Mutations in a nanobody designed against a mycobacterial DUF4242 protein

The target was a DUF4242 domain-containing protein from Mycobacteriaceae: MSGAVPTATRFLVEWYRPDLTPQSTDDLVADLDRATADLSAEGSPVWVLMTLAVPTDEVLYGVFAAHSPDVVQAACIRAGAAPERMSYDVDARITEHFRVGSSGPPPQLAV

The starting nanobody, numbered sequentially along the chain, was: QVQLQESGGGLVQAGGSLRLSCAASGNIFNIYGAGWYRQAPGKEREFVAAIQGLGTTAYADSVKGRFTISRDNAKNTVYLQMNSLKPEDTAVYYCASGDEAYWGQGTQVTVSS

Here is the predicted structure of the unmutated complex.
Amino acid sequence: MSGAVPTATRFLVEWYRPDLTPQSTDDLVADLDRATADLSAEGSPVWVLMTLAVPTDEVLYGVFAAHSPDVVQAACIRAGAAPERMSYDVDARITEHFRVGSSGPPPQLAV
Amino acid sequence: QVQLQESGGGLVQAGGSLRLSCAASGNIFNIYGAGWYRQAPGKEREFVAAIQGLGTTAYADSVKGRFTISRDNAKNTVYLQMNSLKPEDTAVYYCASGDEAYWGQGTQVTVSS
Repeated sequence: MSGAVPTATRFLVEWYRPDLTPQSTDDLVADLDRATADLSAEGSPVWVLMTLAVPTDEVLYGVFAAHSPDVVQAACIRAGAAPERMSYDVDARITEHFRVGSSGPPPQLAV
Repeated sequence: QVQLQESGGGLVQAGGSLRLSCAASGNIFNIYGAGWYRQAPGKEREFVAAIQGLGTTAYADSVKGRFTISRDNAKNTVYLQMNSLKPEDTAVYYCASGDEAYWGQGTQVTVSS
């Protein structure tokens, strides 16, 4: 990595979603996949890294990587789901289970 | 500490094809997607292609119709098929995880006229 390209940072988006279902989550994630691809092709790289649905709280979370919060907000709006809240400079850590490149039997849960 | 390793670069005549590969040491591409970038001498690194976590693809205008990004999640590998290559495509090509936290060391592509 060289030149003037800065390192992307991570953002946490929160959506309040009454009656959250697996299908409505899948639909939003598909719309986000398209919106982020389009913005990336337009020169504003942005990525959806993870979504977490918490139906008992009627909340969906999304973790994004991007170079500005404005790009994350644009992706969400294009996907039809304006953020309820956005947190910046998020430090997302993934357990060793997802970081291990083992090709053997399914990995054991690290937690 | 995911490692990304590009391969498949080389010298090719204009109009030719190459297929680049980027192998990850972990299950990262099906979660985060992947991107290809390139940097020619004296120029800024530029976006080439992306595949998002659910598989939606995007391309820079300069490569649209000629390059195809794909992935094989079972092999933790992302590919860039480059067809109809032009001398302007000469660059070091880098793969990156979708979160841009991990980058490969790059593979040289040289297109002679």

All structures and mutational effects here came from computation, and none was measured in an experiment.

The first mutant carried A58→L in CDR2, where the alanine rested against A37 in a target helix. The mutation was predicted to be strongly deleterious. The model could not place this nanobody reliably, so its contacts were unknown. A close approach between two alanines probably left too little room for leucine.

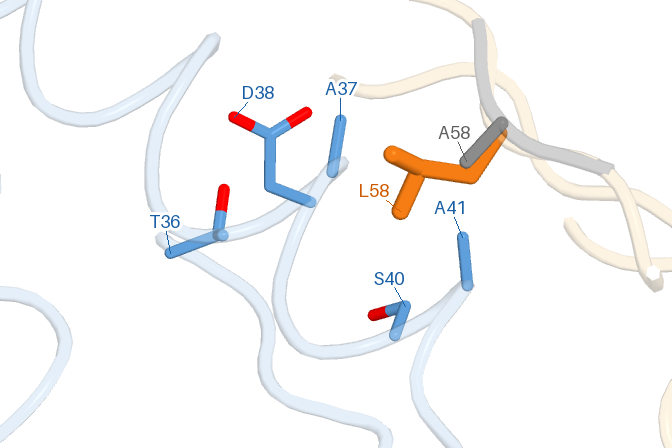
A58→L overlaid on the parent pose near target T36, A37, S40 and A41, with the old side chain gray, the new one orange and target residues blue. The close-ups each come from a single predicted structure, whose polar contacts are dashed; a bond that most other predictions lack is treated as absent in the text.

L54→Y + G98→L altered two loops. In CDR2, L54 lay against target V29 and D33 and hydrogen-bonded to D33 through its backbone, while the backbone of G98 in CDR3 bonded to target W47. The mutant ranked worse than the parent sequence and had no dependable binding geometry. Either larger side chain might have disturbed a backbone bond.

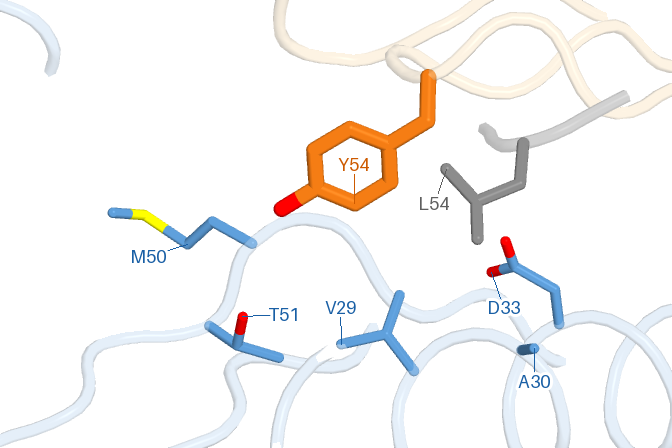
L54→Y with target V29, A30, D33, M50 and T51.

Q52→D + T56→S shortened two CDR2 side chains. Q52 touched target D33, T36, A37 and W47, with hydrogen bonds to T36 and the V46 backbone. T56 touched target D33 and A37, bonding to D33 through both backbone and hydroxyl. By the model, the mutant was far less likely to bind, and its placement was uncertain. Aspartate may have been too short for the glutamine's bonds and repelled by target D33, although the pair did not isolate that effect.

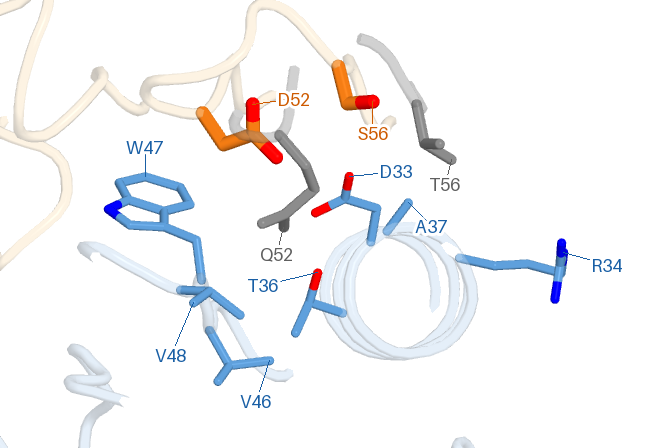
Q52→D + T56→S with target D33, T36, A37, V46 and W47.

T56→H + A58→L replaced the threonine bonded to target D33 and the alanine beside target A37. This combination was predicted to be severely damaging, and no reliable complex emerged. Since A58→L had done similar harm alone, the result said little about histidine at position 56.

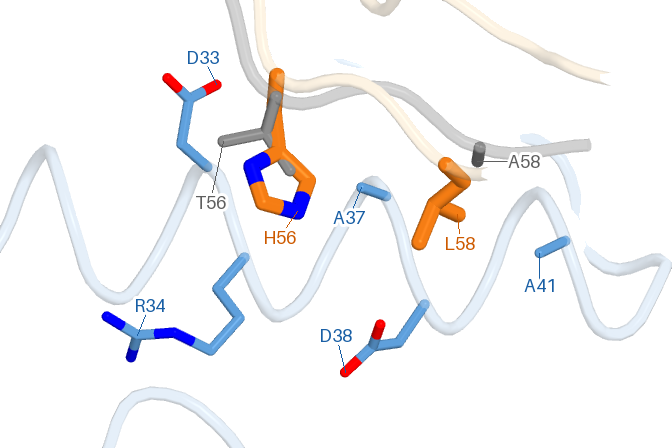
T56→H + A58→L with target D33, R34, A37, D38 and A41.

Y32→N + Q52→R changed the CDR1 tyrosine that lay on target L49 and I94, together with the glutamine bonded to target T36 and V46. The mutant was expected to be a much weaker binder. Its contacts could not be assigned, but asparagine would cover less of the hydrophobic patch, and arginine might not fit the space that glutamine occupied.

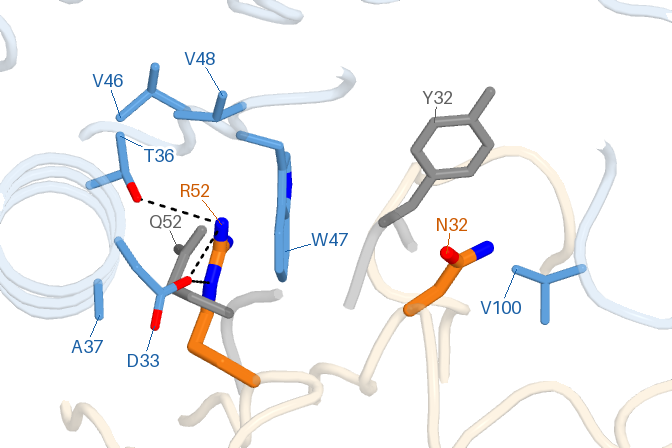
Y32→N + Q52→R with target D33, T36, V46, W47 and V100.

G98→R put a long, charged side chain on the CDR3 residue whose backbone bonded to target W47. It ranked worse, and the model settled on no clear orientation. Arginine might have crowded W47 or restricted a backbone shape that glycine adopts easily.

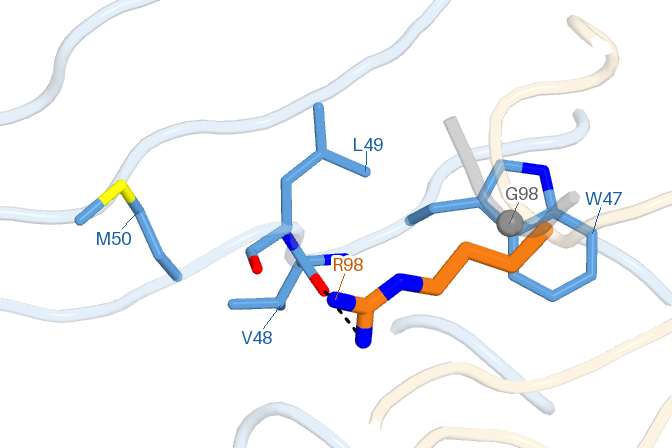
G98→R with target W47, V48, L49 and M50.

N27→L + A34→V involved CDR1 residues that only grazed the target, at F98 and W47 respectively. The pair was predicted to be deleterious and gave no trustworthy pose. Such marginal contacts did not explain the loss, which might have arisen within the nanobody's own loop.

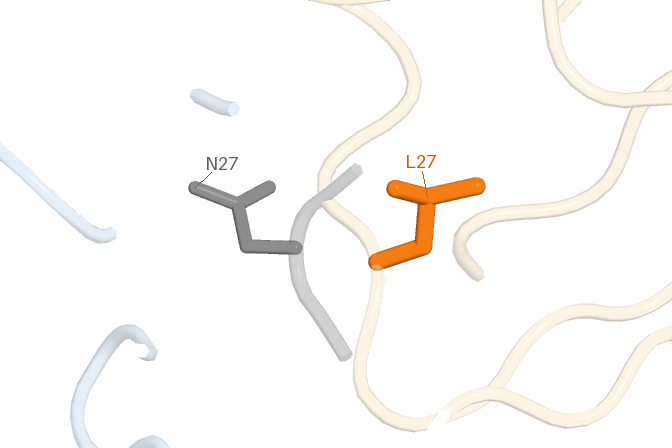
N27→L, with no target residue near enough to be drawn.

A50→V + Q52→L changed two CDR2 residues in contact with target W47, the glutamine also bonding to target T36 and V46. The mutant ranked far worse and could not be positioned with confidence. Leucine cannot form the amide's hydrogen bonds, and valine may have crowded the tryptophan. Each mutant lacking Q52 had fared very poorly, though always with a second mutation present.

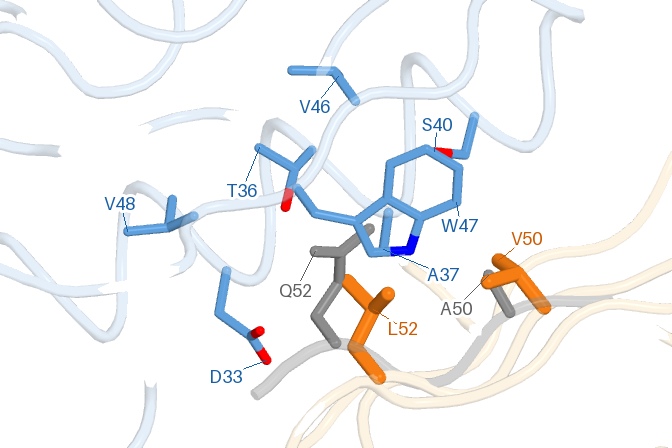
A50→V + Q52→L with target D33, T36, A37, V46 and W47.

G33→I added a branched side chain to a CDR1 glycine that lightly brushed target W47. The model made this mutant much less likely to bind and left its pose unresolved. The glycine probably mattered for the space it left or the backbone shape it allowed, despite its slight contact.

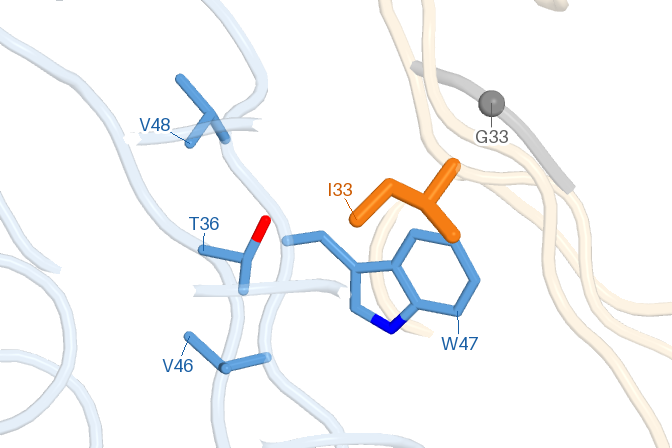
G33→I overlaid on the parent pose with target T36, V46, W47 and V48.

T56→S alone removed a methyl group from the residue that touched target D33 and A37 and bonded to D33. It was predicted to be beneficial, and this mutant became the parent sequence. Serine kept the backbone and hydroxyl bonds to D33 and lay against target R34 instead of A37, while binder T57 gained a backbone bond to R34. The smaller residue apparently let the loop settle differently on the helix. This also pointed to Q52→D as the source of harm in the earlier pairing.

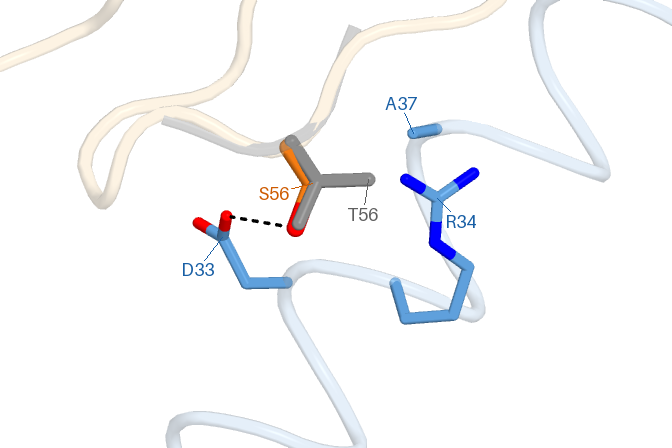
T56→S with target D33, R34 and A37.

G53→D + L54→I changed neighboring CDR2 residues whose backbones bonded to target D33, with L54 also touching target V29. The pair was predicted to be highly damaging, and no credible arrangement was found. A new carboxylate near D33 could have been repelled, and either losing glycine or adding a beta-branched residue could have distorted the turn.

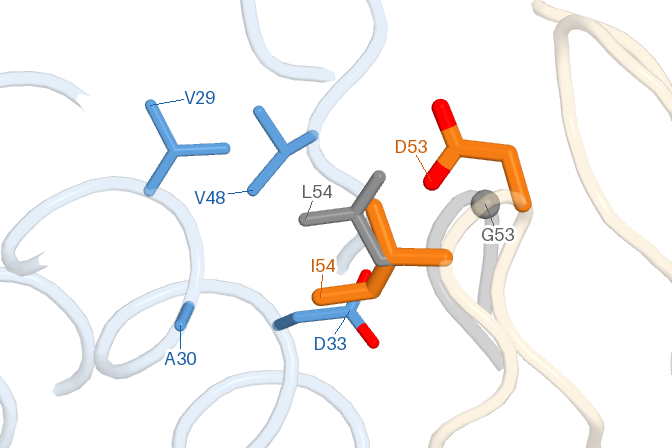
G53→D + L54→I overlaid on the parent pose with target V29, A30, D33 and V48.

G53→E + G98→A replaced glycines whose backbones bonded to target D33 and W47 respectively. The mutant was expected to be a weaker binder. A98 kept its bond and added contact with W47, but E53 hardly reached D33. Binder G55 also lost its backbone bond to D33, Q52 its bond to target T36, and framework R45 its contact with target V5. The pattern suggested that an acid at position 53 unsettled CDR2, though a contribution from A98 could not be excluded.

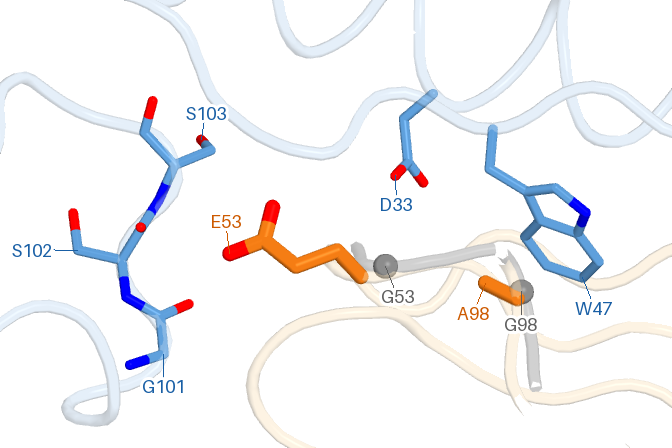
G53→E + G98→A with target D33, W47, G101, S102 and S103.

Y59→V + A101→D changed a CDR2 tyrosine that skimmed target A41 and a CDR3 alanine with no consistent target contact. The mutant ranked better, and both mutations were carried forward. V59 remained marginal, whereas D101 formed a salt bridge with target R10 as binder D99 lost its own. Binder S56 also gained a bond to the backbone of target R34. A better-placed acid beside R10 was a plausible explanation, but neither mutation was tested alone.

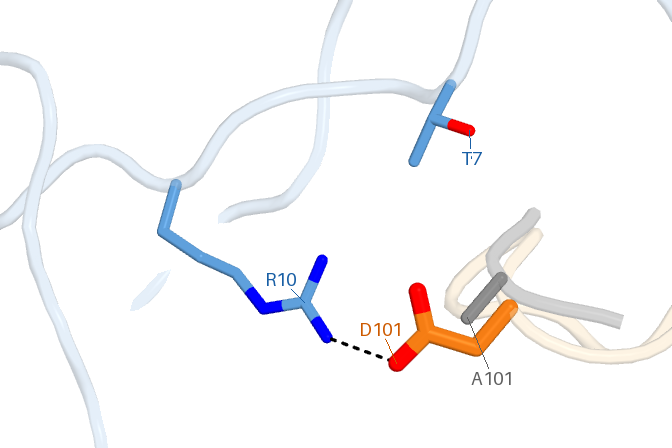
A101→D with target T7 and R10.

Y32→F removed the hydroxyl from the CDR1 ring, which in this parent sequence leaned on target L49. The mutation was predicted to be neutral, and tyrosine was retained. Phenylalanine touched both L49 and I94 of the target, suggesting that the ring served this hydrophobic patch and the hydroxyl added little.

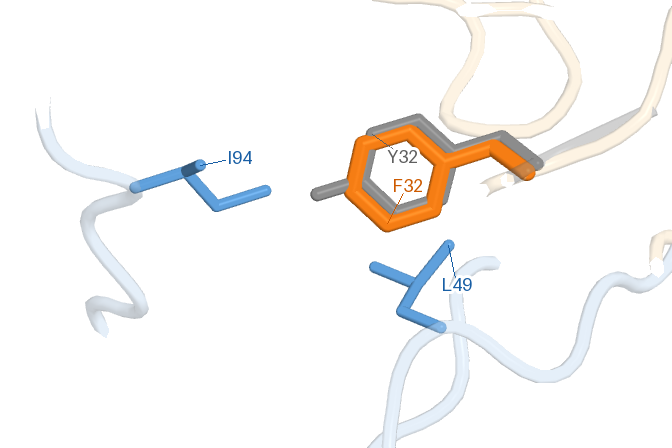
Y32→F with target L49 and I94.

L54→F + T57→A altered the leucine against target V29 and D33 and a threonine then making only faint contact with target A37. By the model, this mutant was less likely to bind. F54 kept the leucine's contacts, A57 made a backbone bond to target R34, and binder D99 regained its bridge to target R10, but binder G53 lost its bond to D33. An aromatic ring may have strained the turn, consistent with the earlier mutant containing L54→Y, although neither ring was tried alone.

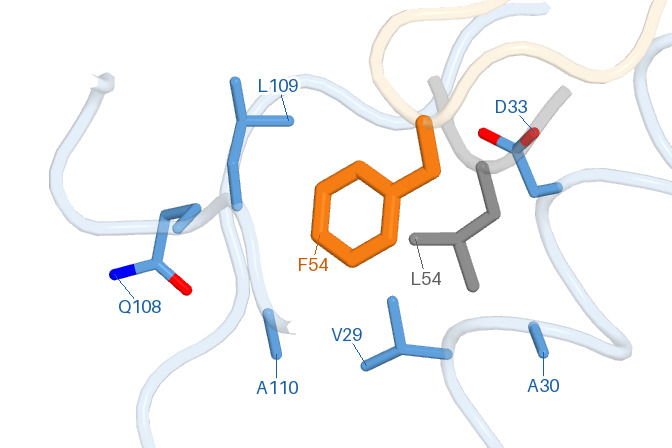
L54→F with target V29, A30, D33 and L109.

I31→T + A58→G changed a CDR1 isoleucine with no persistent contact in the parent sequence and the alanine facing target A37. The pair was predicted to be advantageous and joined the parent sequence. T31 likewise had no stable partner, G58 only brushed target A37 and A41, and framework Y37 gained contact with target P45. Removing the methyl may have let the nanobody sit closer, which would fit the poor result with leucine at 58, but a benefit from T31 remained possible.

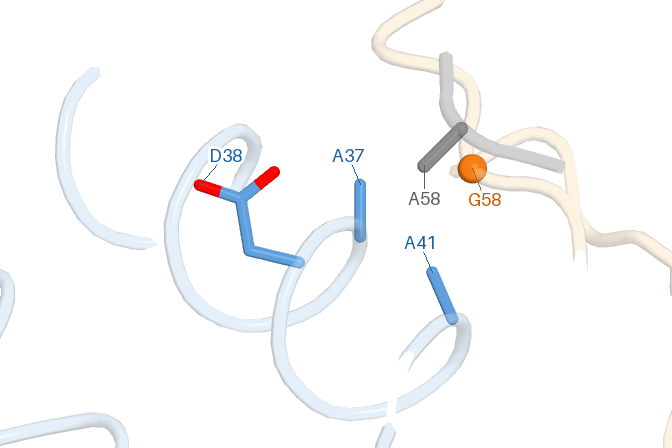
A58→G with target A37, D38 and A41.

G35→F + S56→Y placed aromatic rings at a CDR1 glycine that just reached target W47 and at the serine that bonded to target D33 and touched R34. The mutant ranked far worse, with no well-defined complex. Either ring could have been too bulky for its position.

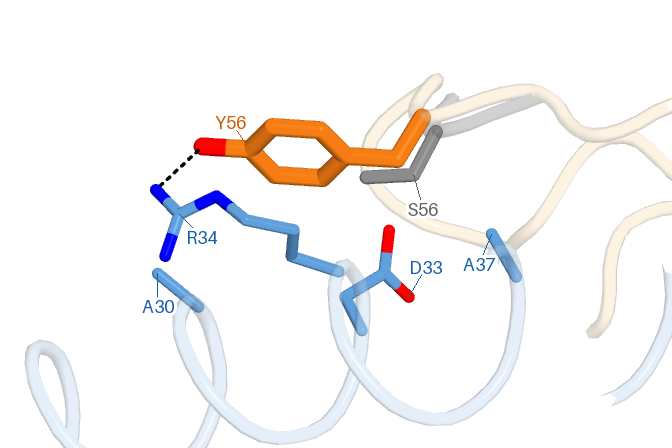
S56→Y from the double mutant, with target A30, D33, R34 and A37.

S56→Y was then made alone, replacing the short side chain that bonded to target D33. It was predicted to be strongly deleterious. Tyrosine still touched target D33 and R34 and kept the backbone bond to D33, but the side-chain bond disappeared, as did the bond from binder T57 to R34. Its hydroxyl probably lay too far out to replace that of serine. This mutation could account for the preceding result, leaving the effect of G35→F unknown.

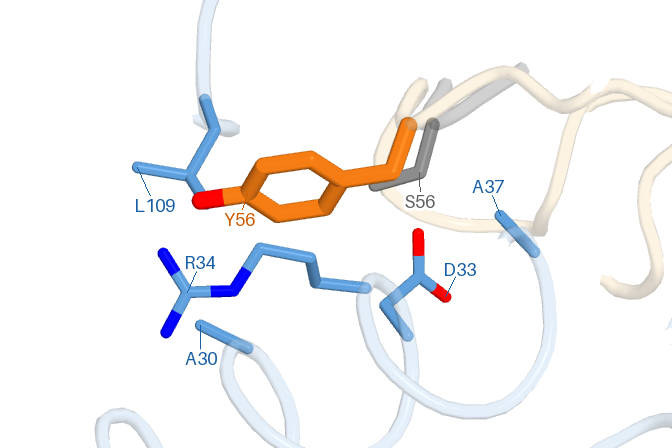
S56→Y with target A30, D33, R34, A37 and L109.

S56→W put an indole at the same position beside target D33 and R34. The mutant was expected to be a far weaker binder. Like tyrosine, tryptophan kept the packing and its backbone bond, while the side-chain bond to D33 and the binder T57 bond to R34 were lost. A larger surface apparently could not compensate for those polar interactions.

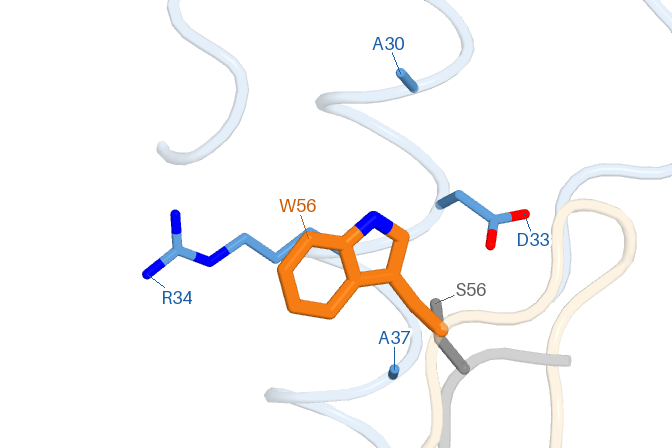
S56→W with target A30, D33, R34 and A37.

The best design carried I31→T + T56→S + A58→G + Y59→V + A101→D. It ranked far better than the starting nanobody and had a confidently predicted interface.

Its sequence was: QVQLQESGGGLVQAGGSLRLSCAASGNIFNTYGAGWYRQAPGKEREFVAAIQGLGSTGVADSVKGRFTISRDNAKNTVYLQMNSLKPEDTAVYYCASGDEDYWGQGTQVTVSS

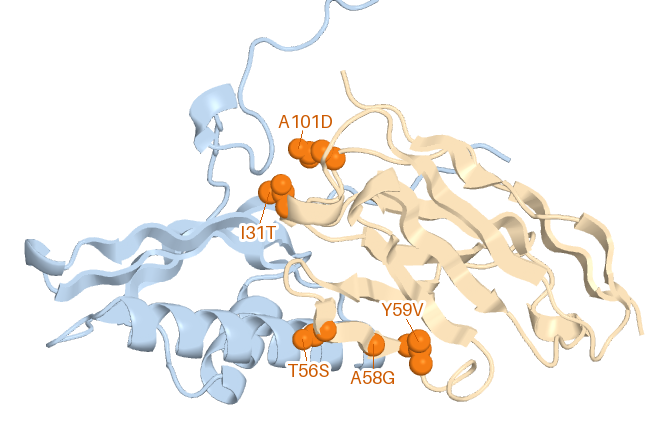
The final complex, with the target pale blue, the binder pale orange and side chains that differ from the start as orange spheres.

Overall, the predictions favored a compact CDR2 turn around target D33, held by the backbones of binder G53, L54, G55 and S56 and by the serine hydroxyl, with T57 bonding to target R34. Position 56 gave the clearest evidence, as serine ranked above threonine and far above tyrosine or tryptophan. The favored designs also kept leucine at 54 against target V29 and glutamine at 52 linking target T36 and V46, although support for those choices came from double mutants.

Around target W47 and A37, the predictions favored small binder residues, namely G33, A50, G58 and G98. Either tyrosine or phenylalanine at 32 suited target L49 and I94. They also favored an acidic CDR3, in which D99 and D101 both paired with target R10 in the final model and E100 hydrogen-bonded to target W47 and H67. The framework completed the interface, with Y37 on target P45, F47 on target S40, A41 and P45, and R45 and W103 on target V5. The predictions argued against large side chains at binder positions 33, 56, 58 and 98 and, less directly, against acids at 53, aromatic rings at 54 and replacing Q52.